The target is a toxin from Burkholderia.

Target sequence: MPAKVRVVRLTPLAETDLEEIWLYTFETWSIEQAERYVGELTAAFERLARGEWVGRPSRARDGYLRCLVGSHVVFFRETAHTLDVIRVLHQRMDVDRYL

Starting nanobody (VHH), numbered sequentially along the chain: EVQLVESGGGLVQPGGSLTLSCAASGSISRIRMIAWYRQAPGKKRELVAGITRSGKTAYMDSVKGRFTISRDNAKNSVYLQMNSLRAEDTAVYYCAALTLRRPFGIERYWGQGTLVTVSS

Predicted starting complex, target first:
């Protein structure tokens, strides 16, 4: 069965983004909410990798796609076999500065 | 794959101090955060403090200003310095290593716990 499903990969910066989102949510709300919200973000990676969700082209850089999840935008690339999560940034951040 | 060993618990008087240690071994390169939890008898385990791989920290409100979490990368260890201890801090303290598993979620590995008793 040819995979239309890509393997999710995160850049080191994307991993740090998730850690900081988790920490912020924990400090602001609760451990349960941090788990739930980071779970929502990582579930979105799988849906994008399976093609259930389709990202929009990012104006910040050619070849990058974006998808809004909760209060954050997932910036990613696709190859034939991978979904590469580049960054997970708050929707109000200046993407030119952080991409 | 990740093993955690806590130490440093004991009996201390109110206002006293303790330092807890959490030594990590195994697949430690996959750890993104180490956190301290505590559980008093008959209560739910609650998150006390955490420190990320990059060194950012967070604390529950009731311990802010009294507890400090830090790490020593050379020893693969995380410390919880607990000052101005109160009876309400009495609990078994656990460290947990948090990893990001692909493609979903956070996975936790737990230590065995170390008892802290604050009593006059």
């Amino acid at each position: 069965m040819p995979a239309k499903v890509r393997v999710v990969r995160l850049t080191p910066l994307a991993e740090t983004d998730l850690e900081e989102i988790w920490l912020y949510t924990f400090e602001t709300w609760s451990i349960e909410q941090a788990e739930r919200y980071v779970g929502e973000l990582t579930a979105a990676f799988e849906r994008l990798a399976r093609g259930e969700w389709v990202g929009r082209p990012s104006r910040a850089r050619d070849g990058y796609l974006r998808c809004l999840v909760g209060s954050h935008v997932v910036f990613f690339r696709e190859t034939a076999h991978t979904l590469d999560v580049i960054r997970v940034l708050h929707q109000r951040m200046d993407v030119d500065r952080y991409l | 794959e990740v093993q955690l060993v806590e130490s440093g618990g004991g009996l201390v008087q109110p206002g006293g101090s303790l330092t807890l240690s959490c030594a990590a071994s195994g697949s430690i390169s996959r750890i993104r955060m180490i956190a301290w939890y505590r559980q008093a008898p008959g209560k739910k385990r609650e998150l006390v403090a955490g420190i990320t791989r990059s060194g950012k920290t967070a604390y529950m409100d009731s311990v802010k200003g009294r507890f400090t979490i830090s790490r020593d990368n050379a020893k693969n260890s995380v410390y919880l310095q607990m000052n101005s201890l109160r009876a309400e801090d009495t609990a078994v303290y656990y460290c947990a290593a948090l990893t990001l598993r692909r493609p979903f979620g956070i996975e936790r590995y737990w230590g065995q716990g170390t008892l802290v008793t604050v009593s006059s």

All structures and changes in binding described here are predictions, not measurements.

Round 1 makes the change A58→L in the binder's CDR2, and the predicted effect is negative. Neither version is placed reliably on the toxin, so contacts cannot explain the result. The starting design remains the template, the best design so far, on which each change is made.

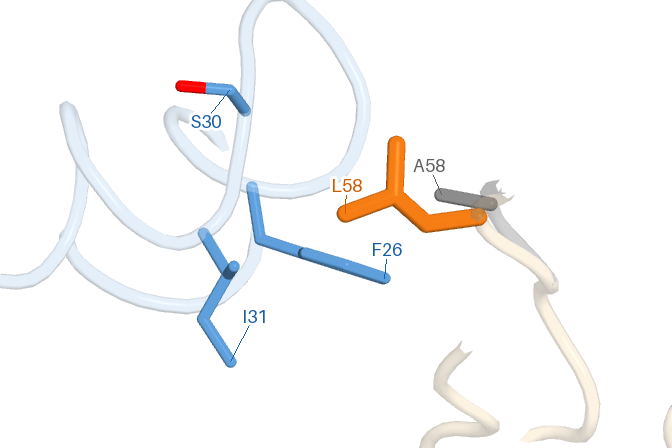
A58→L near target F26, S30 and I31, with the old binder laid onto the new pose (old side chain gray, new orange, target residues blue). Here and below, any dashes link polar atoms that lie close in one sampled model; the text goes by what most predictions agree on, which may be fewer bonds.

Round 2 tries T52→S, also in CDR2, with a neutral predicted effect. Removing a methyl group leaves the binding mode unresolved, and the template keeps T52.

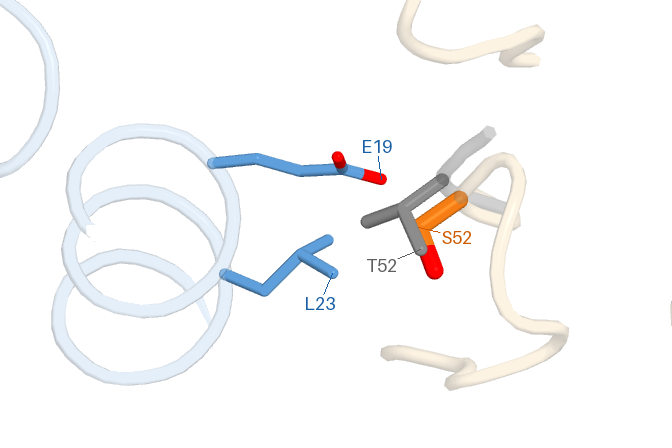
T52→S beside target E19 and L23.

In round 3, M33→I in CDR1 is predicted to be neutral. The nanobody finds no well-defined position with either the flexible or the branched side chain, so M33 stays.

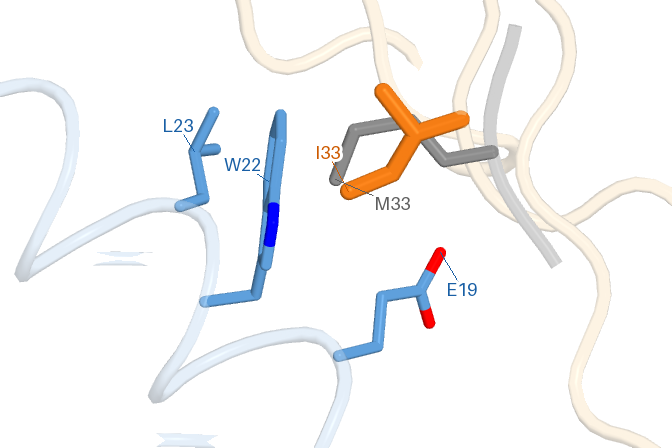
M33→I with target E19, W22 and L23.

Round 4 introduces R102→I in CDR3, and the predicted effect is strongly positive. A defined complex now emerges, with binder I102 resting against target V8, L10, T42 and F45, where a strand meets a helix. This largely nonpolar patch probably welcomes a hydrocarbon side chain, whereas burying arginine's charge there would be costly. The variant becomes the template.

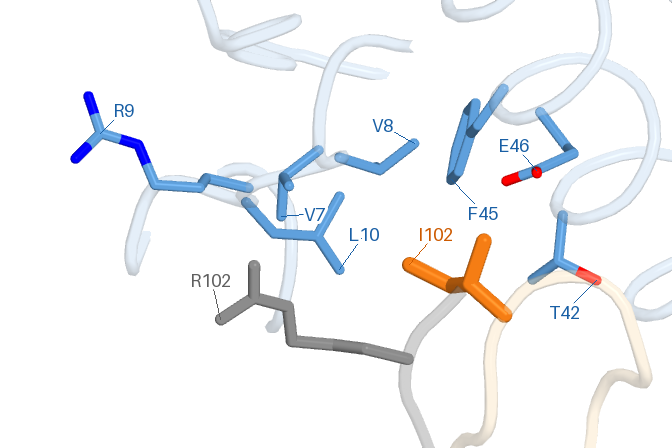
R102→I among target residues including V8, L10, T42 and F45.

For R108→T in CDR3, round 5 gives a negative predicted effect. Arginine forms a salt bridge with target E35, while threonine offers only a hydrogen bond. Binder R32 gains contact with target W22, but CDR3 loses interactions with target T42 and F45. The charge pair may help hold the loop in place, and R108 is retained.

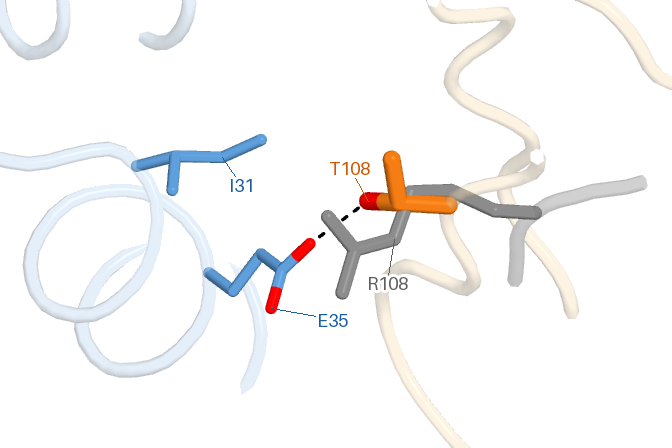
R108→T near target I31 and E35.

Round 6 tests Y59→D in CDR2, and the predicted effect is negligible. Tyrosine only grazes target F26 and E27, and aspartate still brushes F26, so little seems to depend on this side chain. The template is unchanged.

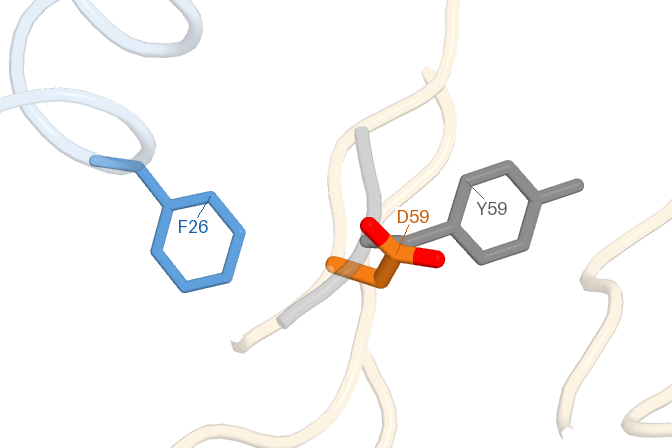
Y59→D beside target F26.

In round 7, M33→Y in CDR1 has a strongly negative predicted effect. Methionine lies against target W22 and L23, but with tyrosine the complex is no longer modelled reliably. A broad, rigid ring is probably too much for a space that a slender chain can fill. The change is discarded.

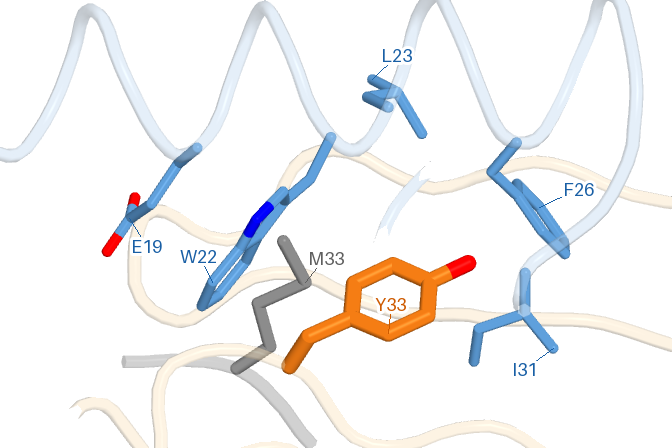
M33→Y with target E19, W22, L23, F26 and I31.

Round 8 puts G105→L into CDR3, with a negative predicted effect. The glycine backbone hydrogen-bonds to target T42, whereas leucine makes no lasting contact. Binder L100 and I102 also part from target T42, and I102 from target F45. New contacts from binder R32 to target E19, and from binder Y59 and K64 to target E27, do not compensate. Glycine may permit a loop shape that leucine resists, and it stays.

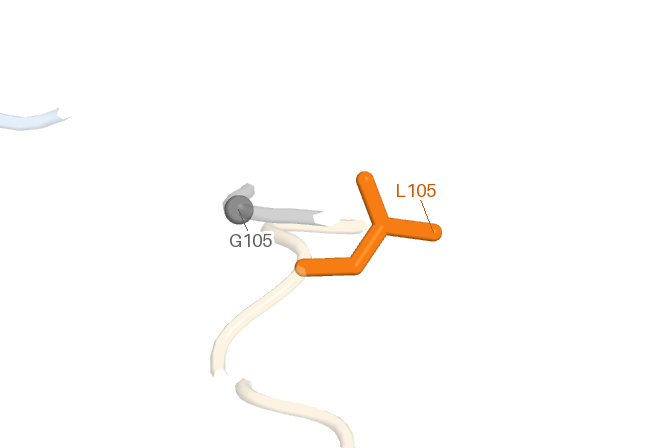
G105→L, with the old binder laid onto the new pose and no target residue near enough to draw.

The predicted effect of I102→Y in round 9 is negative. Tyrosine still meets target L10, T42 and F45 but misses V8, and its CDR3 neighbours L100, P103 and G105 lose their contacts with target T42. The patch seems to suit a compact aliphatic group better than a larger ring or a charged chain. The template keeps I102.

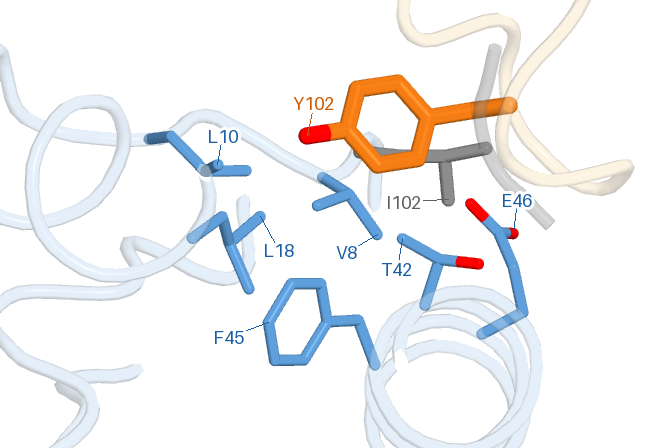
I102→Y among target residues including V8, L10, T42 and F45.

Round 10 makes T52→Y in CDR2, and the predicted effect is strongly negative. In the template, threonine nestles against target E19 and L23; with tyrosine, no dependable binding mode remains. Crowding against the target helix is a likely cause, and T52 is kept.

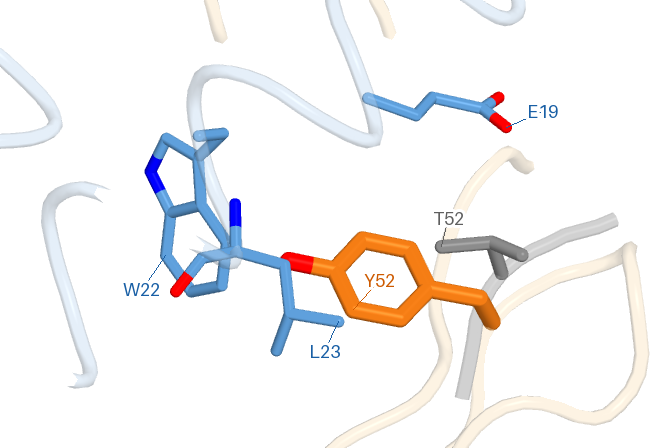
T52→Y near target E19, W22 and L23.

With L100→F in CDR3, round 11 yields a positive predicted effect. Leucine contacts target T42, whereas phenylalanine lies against target L18, E19 and V38, where its ring plausibly covers more nonpolar surface. Elsewhere, binder K64 gains a salt bridge with target E27, while binder M33 and I106 lose contact with target L23 and E35, respectively. F100 joins I102 in the template.

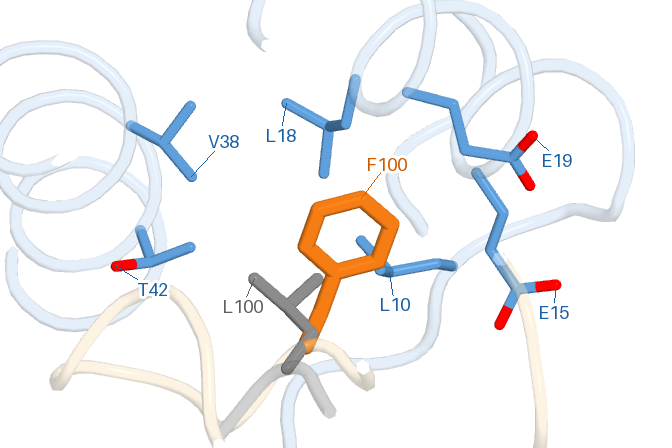
L100→F with target residues including L18, E19, V38 and T42.

Round 12 shortens a CDR3 side chain through I106→V, and the predicted effect is positive. Both residues sit against target W22 and V38, so their own contacts do not explain the gain. The smaller one may let the binder settle differently: its M33 backbone now hydrogen-bonds to target E19, its S54 hydrogen-bonds to target E20, and its I102 reaches target E46. V106 is carried forward.

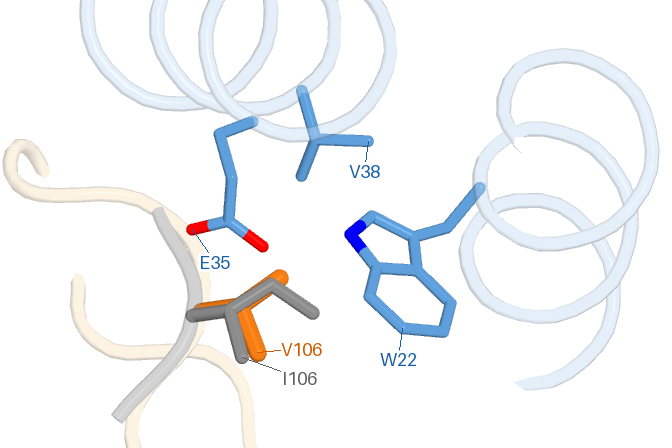
I106→V beside target W22, E35 and V38.

In round 13, K56→N in CDR2 carries a negative predicted effect. Lysine both lies along target E20 and forms a salt bridge with it. Asparagine makes only a hydrogen bond there, and the backbone bond from binder M33 to target E19 disappears. This acidic site appears to favor a long, positively charged side chain, and K56 remains.

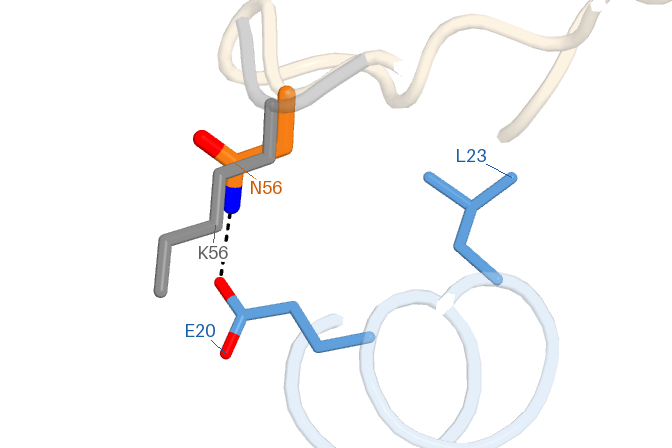
K56→N near target E20 and L23.

Round 14 repeats M33→I on the current template, where the predicted effect is negative. Methionine spans target E19, W22 and L23, with a backbone hydrogen bond to E19, while isoleucine retains only W22. Binder V106 gains contact with target E35, but binder R53, S54 and K56 lose interactions with target E19 or E20. Branching near the backbone may dislodge the neighbouring CDR2, a cost that round 3, lacking a defined interface, would not have revealed. M33 stays.

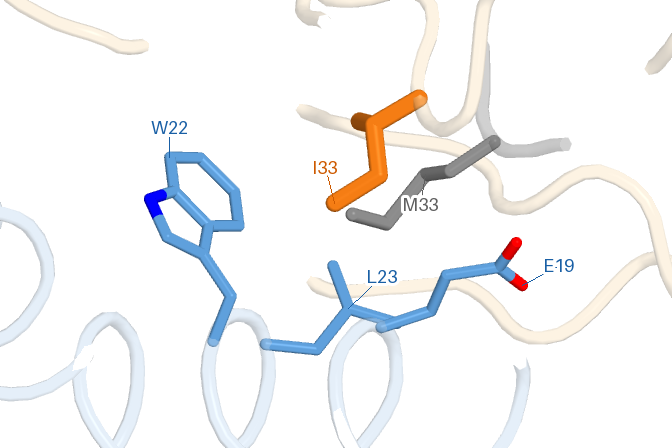
M33→I beside target E19, W22 and L23.

For Y59→K in CDR2, the predicted effect in round 15 is neutral. Tyrosine by now makes a backbone hydrogen bond to target E27, whereas lysine merely skims target F26 and E27, and binder K64 loses its packing against target E27. These contacts seem to contribute little, and the template stands.

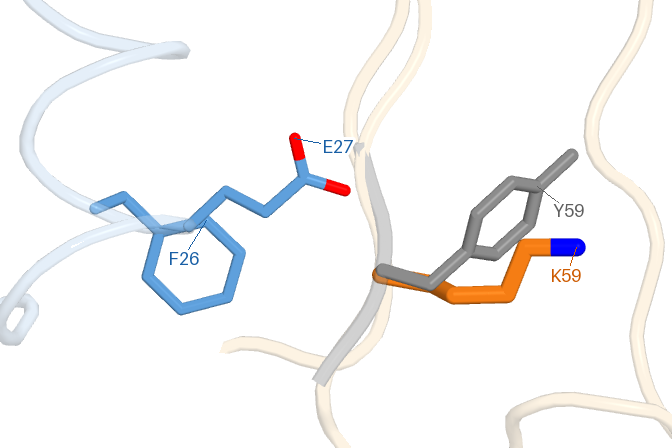
Y59→K with target F26 and E27.

Round 16 reverses a CDR3 charge with R108→D, and the predicted effect is strongly negative. The salt bridge to target E35 is no longer possible, and the binder's placement becomes uncertain. Repulsion between the carboxylates would explain why aspartate fares so poorly when uncharged threonine keeps a hydrogen bond. R108 is retained.

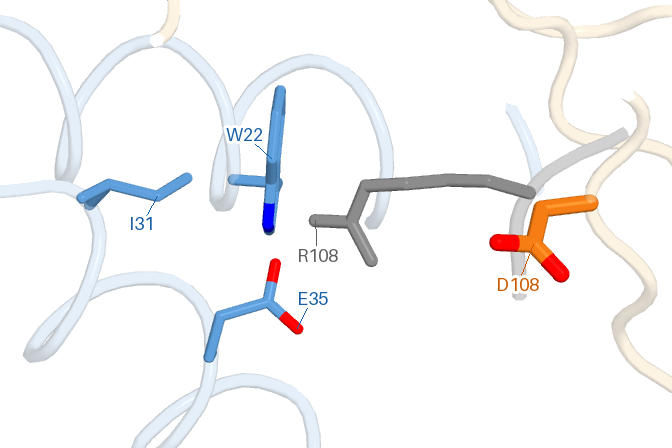
R108→D near target W22, I31 and E35, with the variant laid onto the earlier design's pose.

The best design overall is L100→F/R102→I/I106→V. Its interface is modelled with confidence, and the predicted effect relative to the starting nanobody is strongly positive.

Final sequence: EVQLVESGGGLVQPGGSLTLSCAASGSISRIRMIAWYRQAPGKKRELVAGITRSGKTAYMDSVKGRFTISRDNAKNSVYLQMNSLRAEDTAVYYCAALTFRIPFGVERYWGQGTLVTVSS

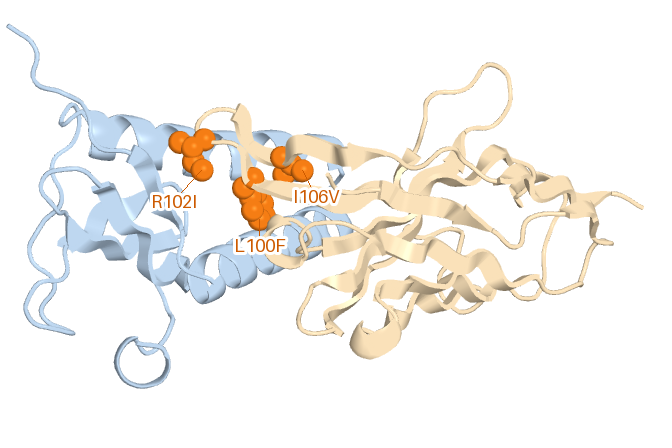
The whole final complex, with the target pale blue, the binder pale orange and the side chains of L100→F/R102→I/I106→V as orange spheres.

The predictions favor a binder that combines well-fitted hydrophobic side chains with positive charges facing the toxin's glutamates. In CDR3, this means above all isoleucine at 102 for the patch formed by target V8, L10, T42 and F45. It also means an aromatic ring at 100 for target L18 and V38, and a small aliphatic residue at 106 for target W22 and V38. Glycine is favored at binder position 105, whose backbone, like that of P103, hydrogen-bonds to target T42.

Against target E19 and L23, the predictions prefer the binder's unbranched M33 and small T52. Binder K56 and R108 supply the charges that pair with target E20 and E35, while position 59 tolerates either charge. The things to avoid in the binder are tyrosine's bulk at 33, 52 or 102, branching at 33, arginine at 102, a large side chain at 105, loss of the positive charge at 56 or 108, and especially an acidic residue opposite target E35.